# Fitting a nanobody to a Paenibacillus stalk domain-containing protein

How can a binder cover greasy side chains without stranding the polar groups beside them? This site on a stalk domain-containing protein from Paenibacillus poses that problem, with phenylalanine, valine and proline on its strands, and loops that mix hydrophobic residues with amides and glycines.

Target sequence: MSCVTPVSKQLFVPAKAAFEAKGAKFSADTKVITVTKGSNKLEFPVYKSIATLNGKHSTLNGVIVFNGIDYFVPQQAIDLIQ

Starting nanobody: QVQLVESGGGLVQAGGSLRLSCAASGSTFKILEMGWYRQAPGKQREVVATSTRNGITDYADSVKGRFTISRDNDKNTVDLQMNNLKPEDTADYYCRAFYSLSGGVYALYWGQGTQVTVSS

The two are predicted to dock like this:
């Protein structure tokens, strides 16, 4: 029985509430989440594990998810914007 | 404790059809979203189709009109009907489930995958 990697648990937070709590402006459509704060622009393509801060890529430890009501990001994503 | 089991993969001729199925077990927590992803050799894993608990679906542009996702909330299953298959659809297909856990915590779980090979 092989069970090394079949199920992975990664923690997520509701993106709009979490970024707005940091004073950022949140917008999203079916393709991308956009978060702005001051001169910083952070983007997350939905269903991908990529973040872009002012054009610079980083890799997330989970994919961006939409549940029909809210967008969710891995917890690490919140720290990408100060 | 959460298990996602995919089935239905195999070898099929171009133009043919396959139906993938994924069953989630091992938890009573609510599944907010389920979906199918795929990864071809040498490529990044990409979304194929998603289905939310309240019935919203989304598809990759490359599969629109050919693939149909359906979800059974009572059985915690998600199926992918794949029609008019093309060699470029060849990949490992992975089931994924997004859970609402207790205490306002959310988690994402992946299955082991099932291989689909489309021959010309």

All structures and binding effects here are computed, not measured. Numbering is sequential along each chain, without an antibody numbering scheme. Every swap is made in the binder, on the current lead, which at first is the starting nanobody.

## Design 1

I need a binder at least as good as the current lead. Does swapping leucine 32 to asparagine and glutamate 33 to tyrosine clear that bar?

Result: No, it is predicted to fall short. In the lead's CDR1, Leu32 rests against target Asn67 and Glu33 against target Val65. The variant cannot be placed reliably, and either the new amide or the bulky ring could be responsible.

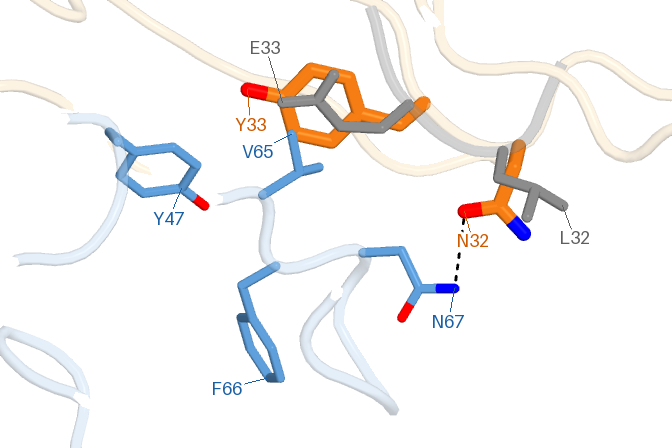
Leucine 32 to asparagine and glutamate 33 to tyrosine near target Val65 and Asn67, with old side chains gray, new ones orange and target residues blue. Throughout, dashed lines are the polar contacts of just the one model drawn; some don't hold up in repeat predictions, and the text doesn't count them.

## Design 2

Does swapping phenylalanine 98 to glutamate and tyrosine 109 to leucine leave affinity intact?

Result: No, predicted affinity drops. In CDR3, Phe98 sits against target Phe12, Val65 and Phe72, while Tyr109 meets target Lys9. No dependable binding mode emerges. Burying a carboxylate among hydrophobic groups is probably costly, though the swaps are not separated.

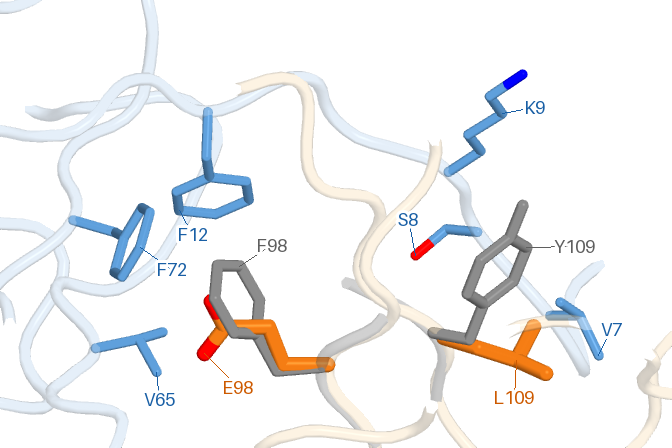
Phenylalanine 98 to glutamate and tyrosine 109 to leucine, overlaid on the earlier pose, with target Lys9, Phe12, Val65 and Phe72.

## Design 3

After swapping tyrosine 106 to methionine, how does the binder compare with the current lead?

Result: It is predicted to bind worse. Tyr106 in CDR3 forms a backbone hydrogen bond with target Phe12 and lies against target Phe12, Pro14 and Phe72. With methionine the placement becomes uncertain, suggesting that a flexible chain poorly replaces a flat ring here.

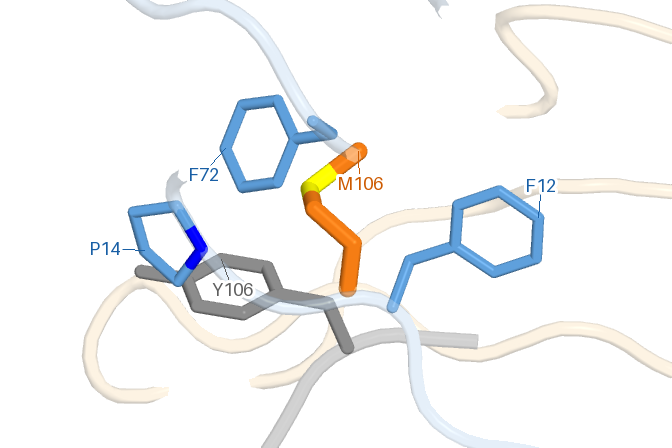
Tyrosine 106 to methionine beside target Phe12, Pro14 and Phe72.

## Design 4

Does swapping arginine 96 to lysine and tyrosine 109 to tryptophan at least match the current lead?

Result: No, modelled binding falls short. Arg96 in CDR3 only grazes target Tyr47, Val63 and Val65, and Tyr109 leans on target Lys9. Both swaps keep their chemical class, yet the variant finds no convincing orientation. The contacts do not explain why.

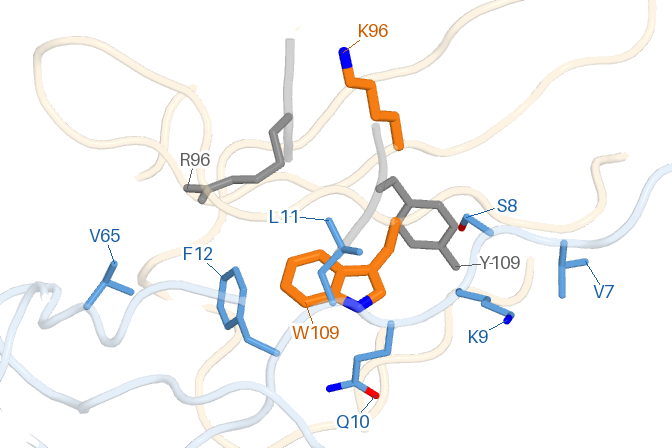
Arginine 96 to lysine and tyrosine 109 to tryptophan near target Lys9, Phe12 and Val65.

## Design 5

Does affinity survive swapping leucine 32 to phenylalanine?

Result: No, computed affinity drops. The lead's Leu32 touches target Asn67, whereas the variant's position on the target is unresolved. A rigid ring may fit this loop less well than leucine does.

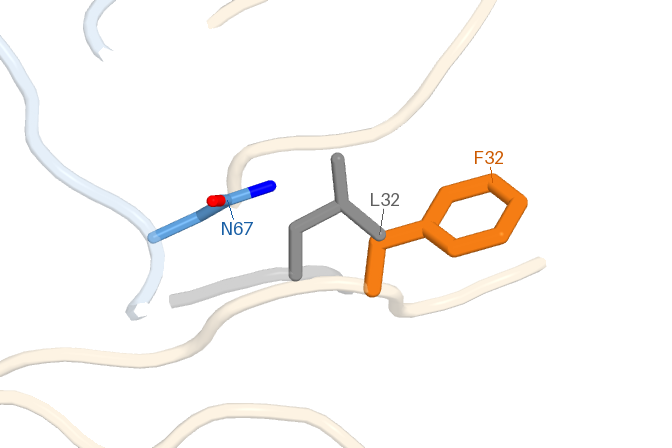
Leucine 32 to phenylalanine beside target Asn67.

## Design 6

Following the swap of phenylalanine 98 to leucine, how does binding compare?

Result: It is predicted to improve, and this becomes the current lead. Leu98 still meets target Val65 and Phe72 but loses target Phe12, and binder Thr52 loses target Gly68. Leucine preserves the hydrophobic character, but these contact losses do not explain the gain.

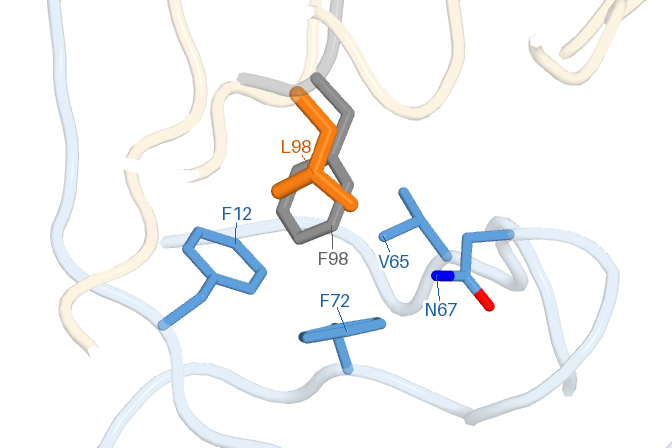
Phenylalanine 98 to leucine among target Phe12, Val65, Asn67 and Phe72.

## Design 7

Does swapping leucine 98 to arginine and tyrosine 106 to methionine meet the current lead's standard?

Result: No, it is predicted to fall far short, with no trustworthy arrangement of the complex. Arginine brings charge to where Leu98 met target Val65 and Phe72, while methionine removes the ring lying on target Phe12, Pro14 and Phe72. Both plausibly hurt, and Met106 was already unfavorable alone.

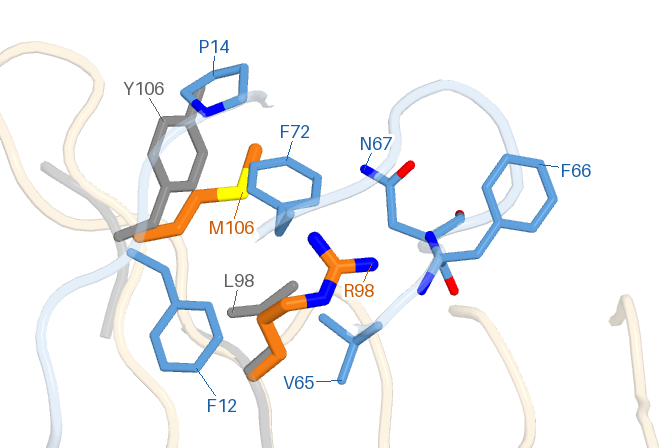
Leucine 98 to arginine and tyrosine 106 to methionine, overlaid on the earlier pose, with target Phe12, Pro14, Val65 and Phe72.

## Design 8

Does swapping leucine 108 to glutamine leave affinity intact?

Result: Predicted affinity actually increases, making this the current lead. Like Leu108, this CDR3 glutamine contacts target Phe12 and Val63. It adds a hydrogen bond to the target's Val63 backbone, and its own backbone bonds with target Gln10. Binder Arg96 also settles against target Val63, and binder Leu98 reaches target Phe12. Glutamine probably suits this spot because its carbon stem can pack while its amide satisfies a backbone group.

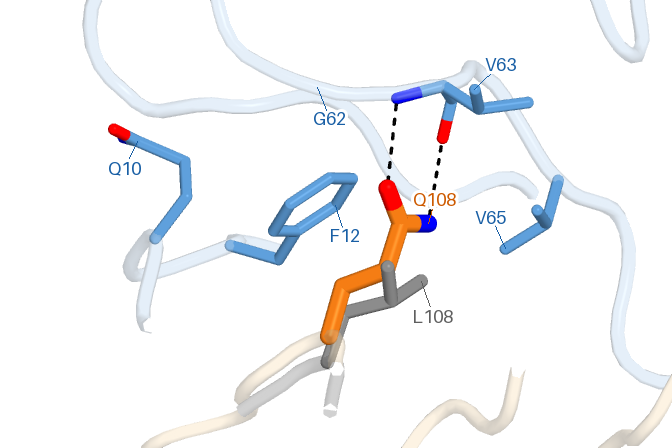
Leucine 108 to glutamine near target Gln10, Phe12 and Val63.

## Design 9

After swapping asparagine 54 to glutamine and leucine 98 to phenylalanine, how does the binder compare?

Result: It is expected to bind better, and both swaps carry forward. In CDR2, Asn54 brushed target Asn67, and Gln54 also skims target Gly68 and Ile69. Phe98 keeps leucine's contacts with target Phe12 and Phe72 and adds target Val65 and Asn67. Binder Arg96 gains a hydrogen bond to the target's Val63 backbone, while binder Gln108 stops packing against that residue. Neither swap can take sole credit, but given design 6, the best residue at 98 may depend on its surroundings.

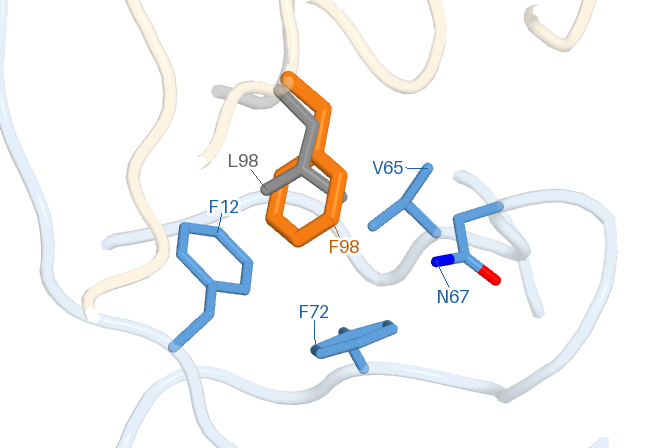
Leucine 98 to phenylalanine among target Phe12, Val65, Asn67 and Phe72.

## Design 10

Does swapping threonine 50 to isoleucine give a binder at least as good as the current lead?

Result: No, computed binding falls far short. Both residues at this CDR2 position touch target Tyr47, but only threonine hydrogen-bonds to it. Losing the hydroxyl, perhaps along with the added bulk, is the likely cost.

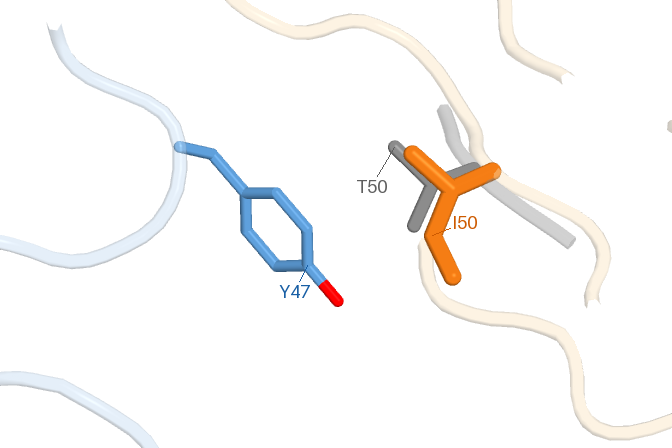
Threonine 50 to isoleucine beside target Tyr47.

## Design 11

Is affinity preserved on swapping phenylalanine 98 to methionine and alanine 107 to asparagine?

Result: No, predicted affinity drops sharply, and the binding geometry is uncertain. Phe98 spanned target Phe12, Val65, Asn67 and Phe72, while Ala107 in CDR3 lightly touched target Gln10 and Phe12. Methionine may be too flexible, or asparagine may disturb the loop.

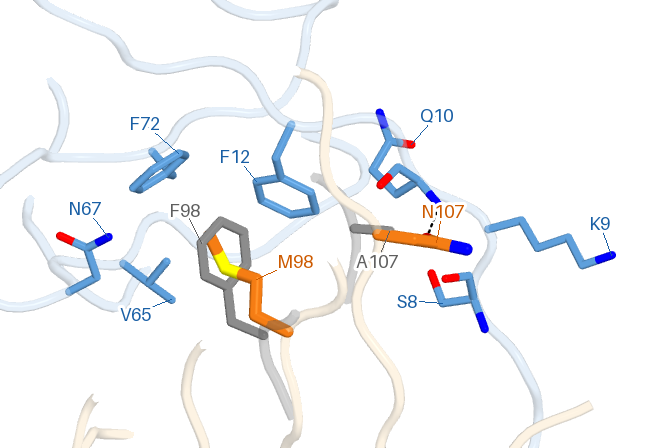
Phenylalanine 98 to methionine and alanine 107 to asparagine near target Gln10, Phe12, Val65 and Phe72.

## Design 12

How does the binder fare after swapping phenylalanine 98 to tyrosine and glutamine 108 to threonine?

Result: It is predicted to bind far worse, with no credible placement. Tyrosine brings a hydroxyl toward the target's hydrophobic Phe12, Val65 and Phe72. Threonine may be too short to reproduce glutamine's hydrogen bond to the target's Val63 backbone. Either could account for the loss.

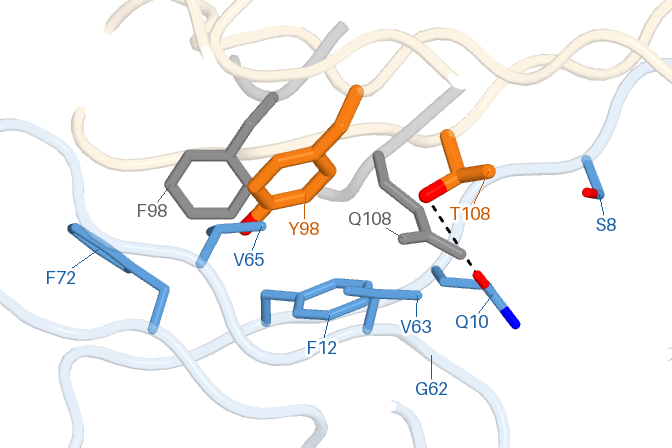
Phenylalanine 98 to tyrosine and glutamine 108 to threonine near target Phe12, Val63, Val65 and Phe72.

## Design 13

Does swapping aspartate 58 to glutamate and tyrosine 99 to isoleucine reach the bar set by the current lead?

Result: Yes, it roughly matches it in the prediction, so the lead stays. Glu58 in CDR2 keeps aspartate's charge and its contact with target Tyr47. In CDR3, Tyr99 only brushed target Lys9 and Ile99 makes no lasting contact, so the ring seems dispensable.

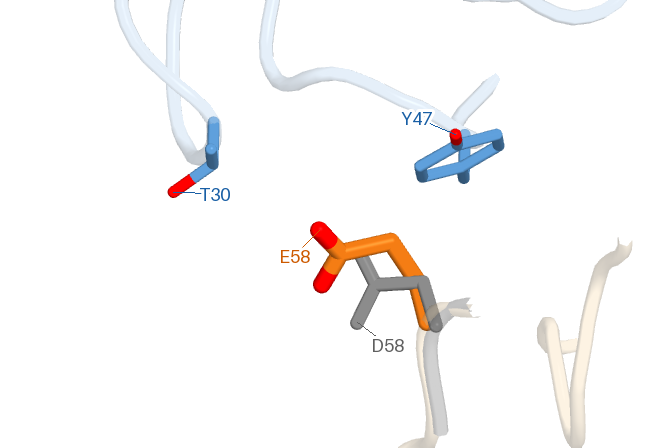
Aspartate 58 to glutamate near target Thr30 and Tyr47.

## Design 14

Does swapping glutamate 33 to asparagine leave affinity intact?

Result: No, modelled affinity drops steeply. Glu33 lies against target Val65, while the asparagine variant cannot be positioned with confidence. Glutamate's reach or charge may matter, which also fits the decline in the design containing Tyr33.

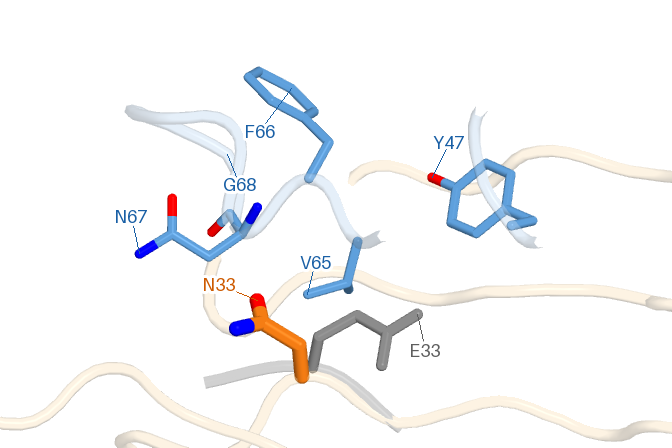
Glutamate 33 to asparagine, overlaid on the earlier pose, with target Tyr47, Val65 and Asn67.

## Design 15

After swapping aspartate 58 to asparagine and tyrosine 99 to valine, how does binding compare?

Result: It is predicted to be stronger, and this becomes the current lead. Asn58 keeps the contact with target Tyr47, while Val99 gives up tyrosine's faint touch on target Lys9. Since Glu58 with Ile99 changed little, a neutral residue may sit better beside the target's ring, but valine could also contribute indirectly.

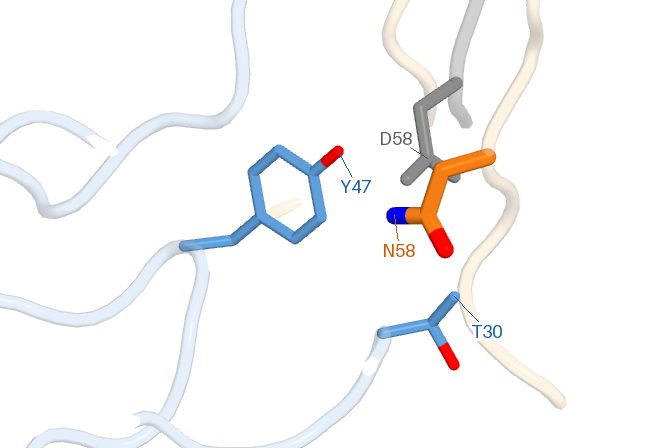
Aspartate 58 to asparagine near target Thr30 and Tyr47.

## Design 16

Does swapping arginine 96 to leucine and tyrosine 106 to tryptophan keep pace with the current lead?

Result: Yes, predicted binding is comparable, and the lead is retained. Leu96 still touches target Val63 but loses arginine's hydrogen bond to that backbone. Trp106 keeps the backbone bond with target Phe12 and the contacts with target Phe12, Pro14 and Phe72, while binder Leu32 regains target Asn67. Both swaps may be tolerated, or their effects may cancel.

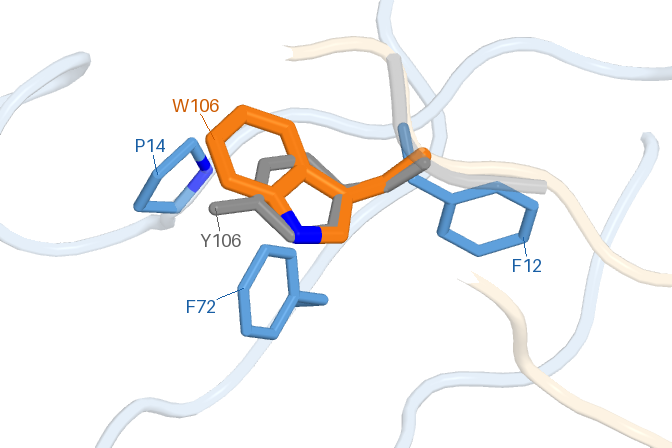
Tyrosine 106 to tryptophan beside target Phe12, Pro14 and Phe72.

## What this target wants

Design 15 is the best overall, with a confidently modelled interface and far better predicted binding than the start. It carries Gln54, Asn58, Val99 and Gln108, with Phe98 restored.

Final sequence: QVQLVESGGGLVQAGGSLRLSCAASGSTFKILEMGWYRQAPGKQREVVATSTRQGITNYADSVKGRFTISRDNDKNTVDLQMNNLKPEDTADYYCRAFVSLSGGVYAQYWGQGTQVTVSS

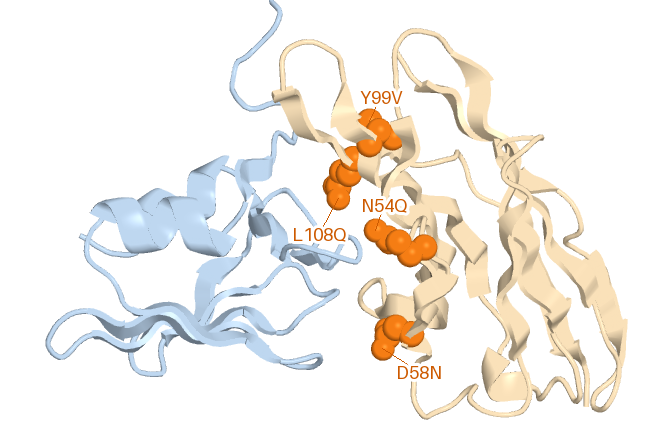
The final complex, with the target pale blue, the binder pale orange and side chains that differ from the start as orange spheres.

The predictions favor hydrophobic cover for target Phe12, Pro14, Val65 and Phe72, supplied by phenylalanine or, in some settings, leucine at binder position 98 and an aromatic ring at 106. Around target Val63, they favor Gln108 hydrogen-bonding to the backbone, as the apparently replaceable Arg96 also does, with framework Tyr37 and Trp110 packing alongside.

Beside target Tyr47, they favor keeping binder Thr50, although its hydrogen bond is not evident in the final model, and tentatively a neutral amide at 58. Binder Glu33 is best kept against target Val65, and leucine is preferred to phenylalanine at 32.

The clearest swaps to avoid are those predicted to hurt alone: asparagine at 33, isoleucine at 50, methionine at 106 and phenylalanine at 32. Charged residues at 98 also look unfavorable, though they appear only in paired swaps.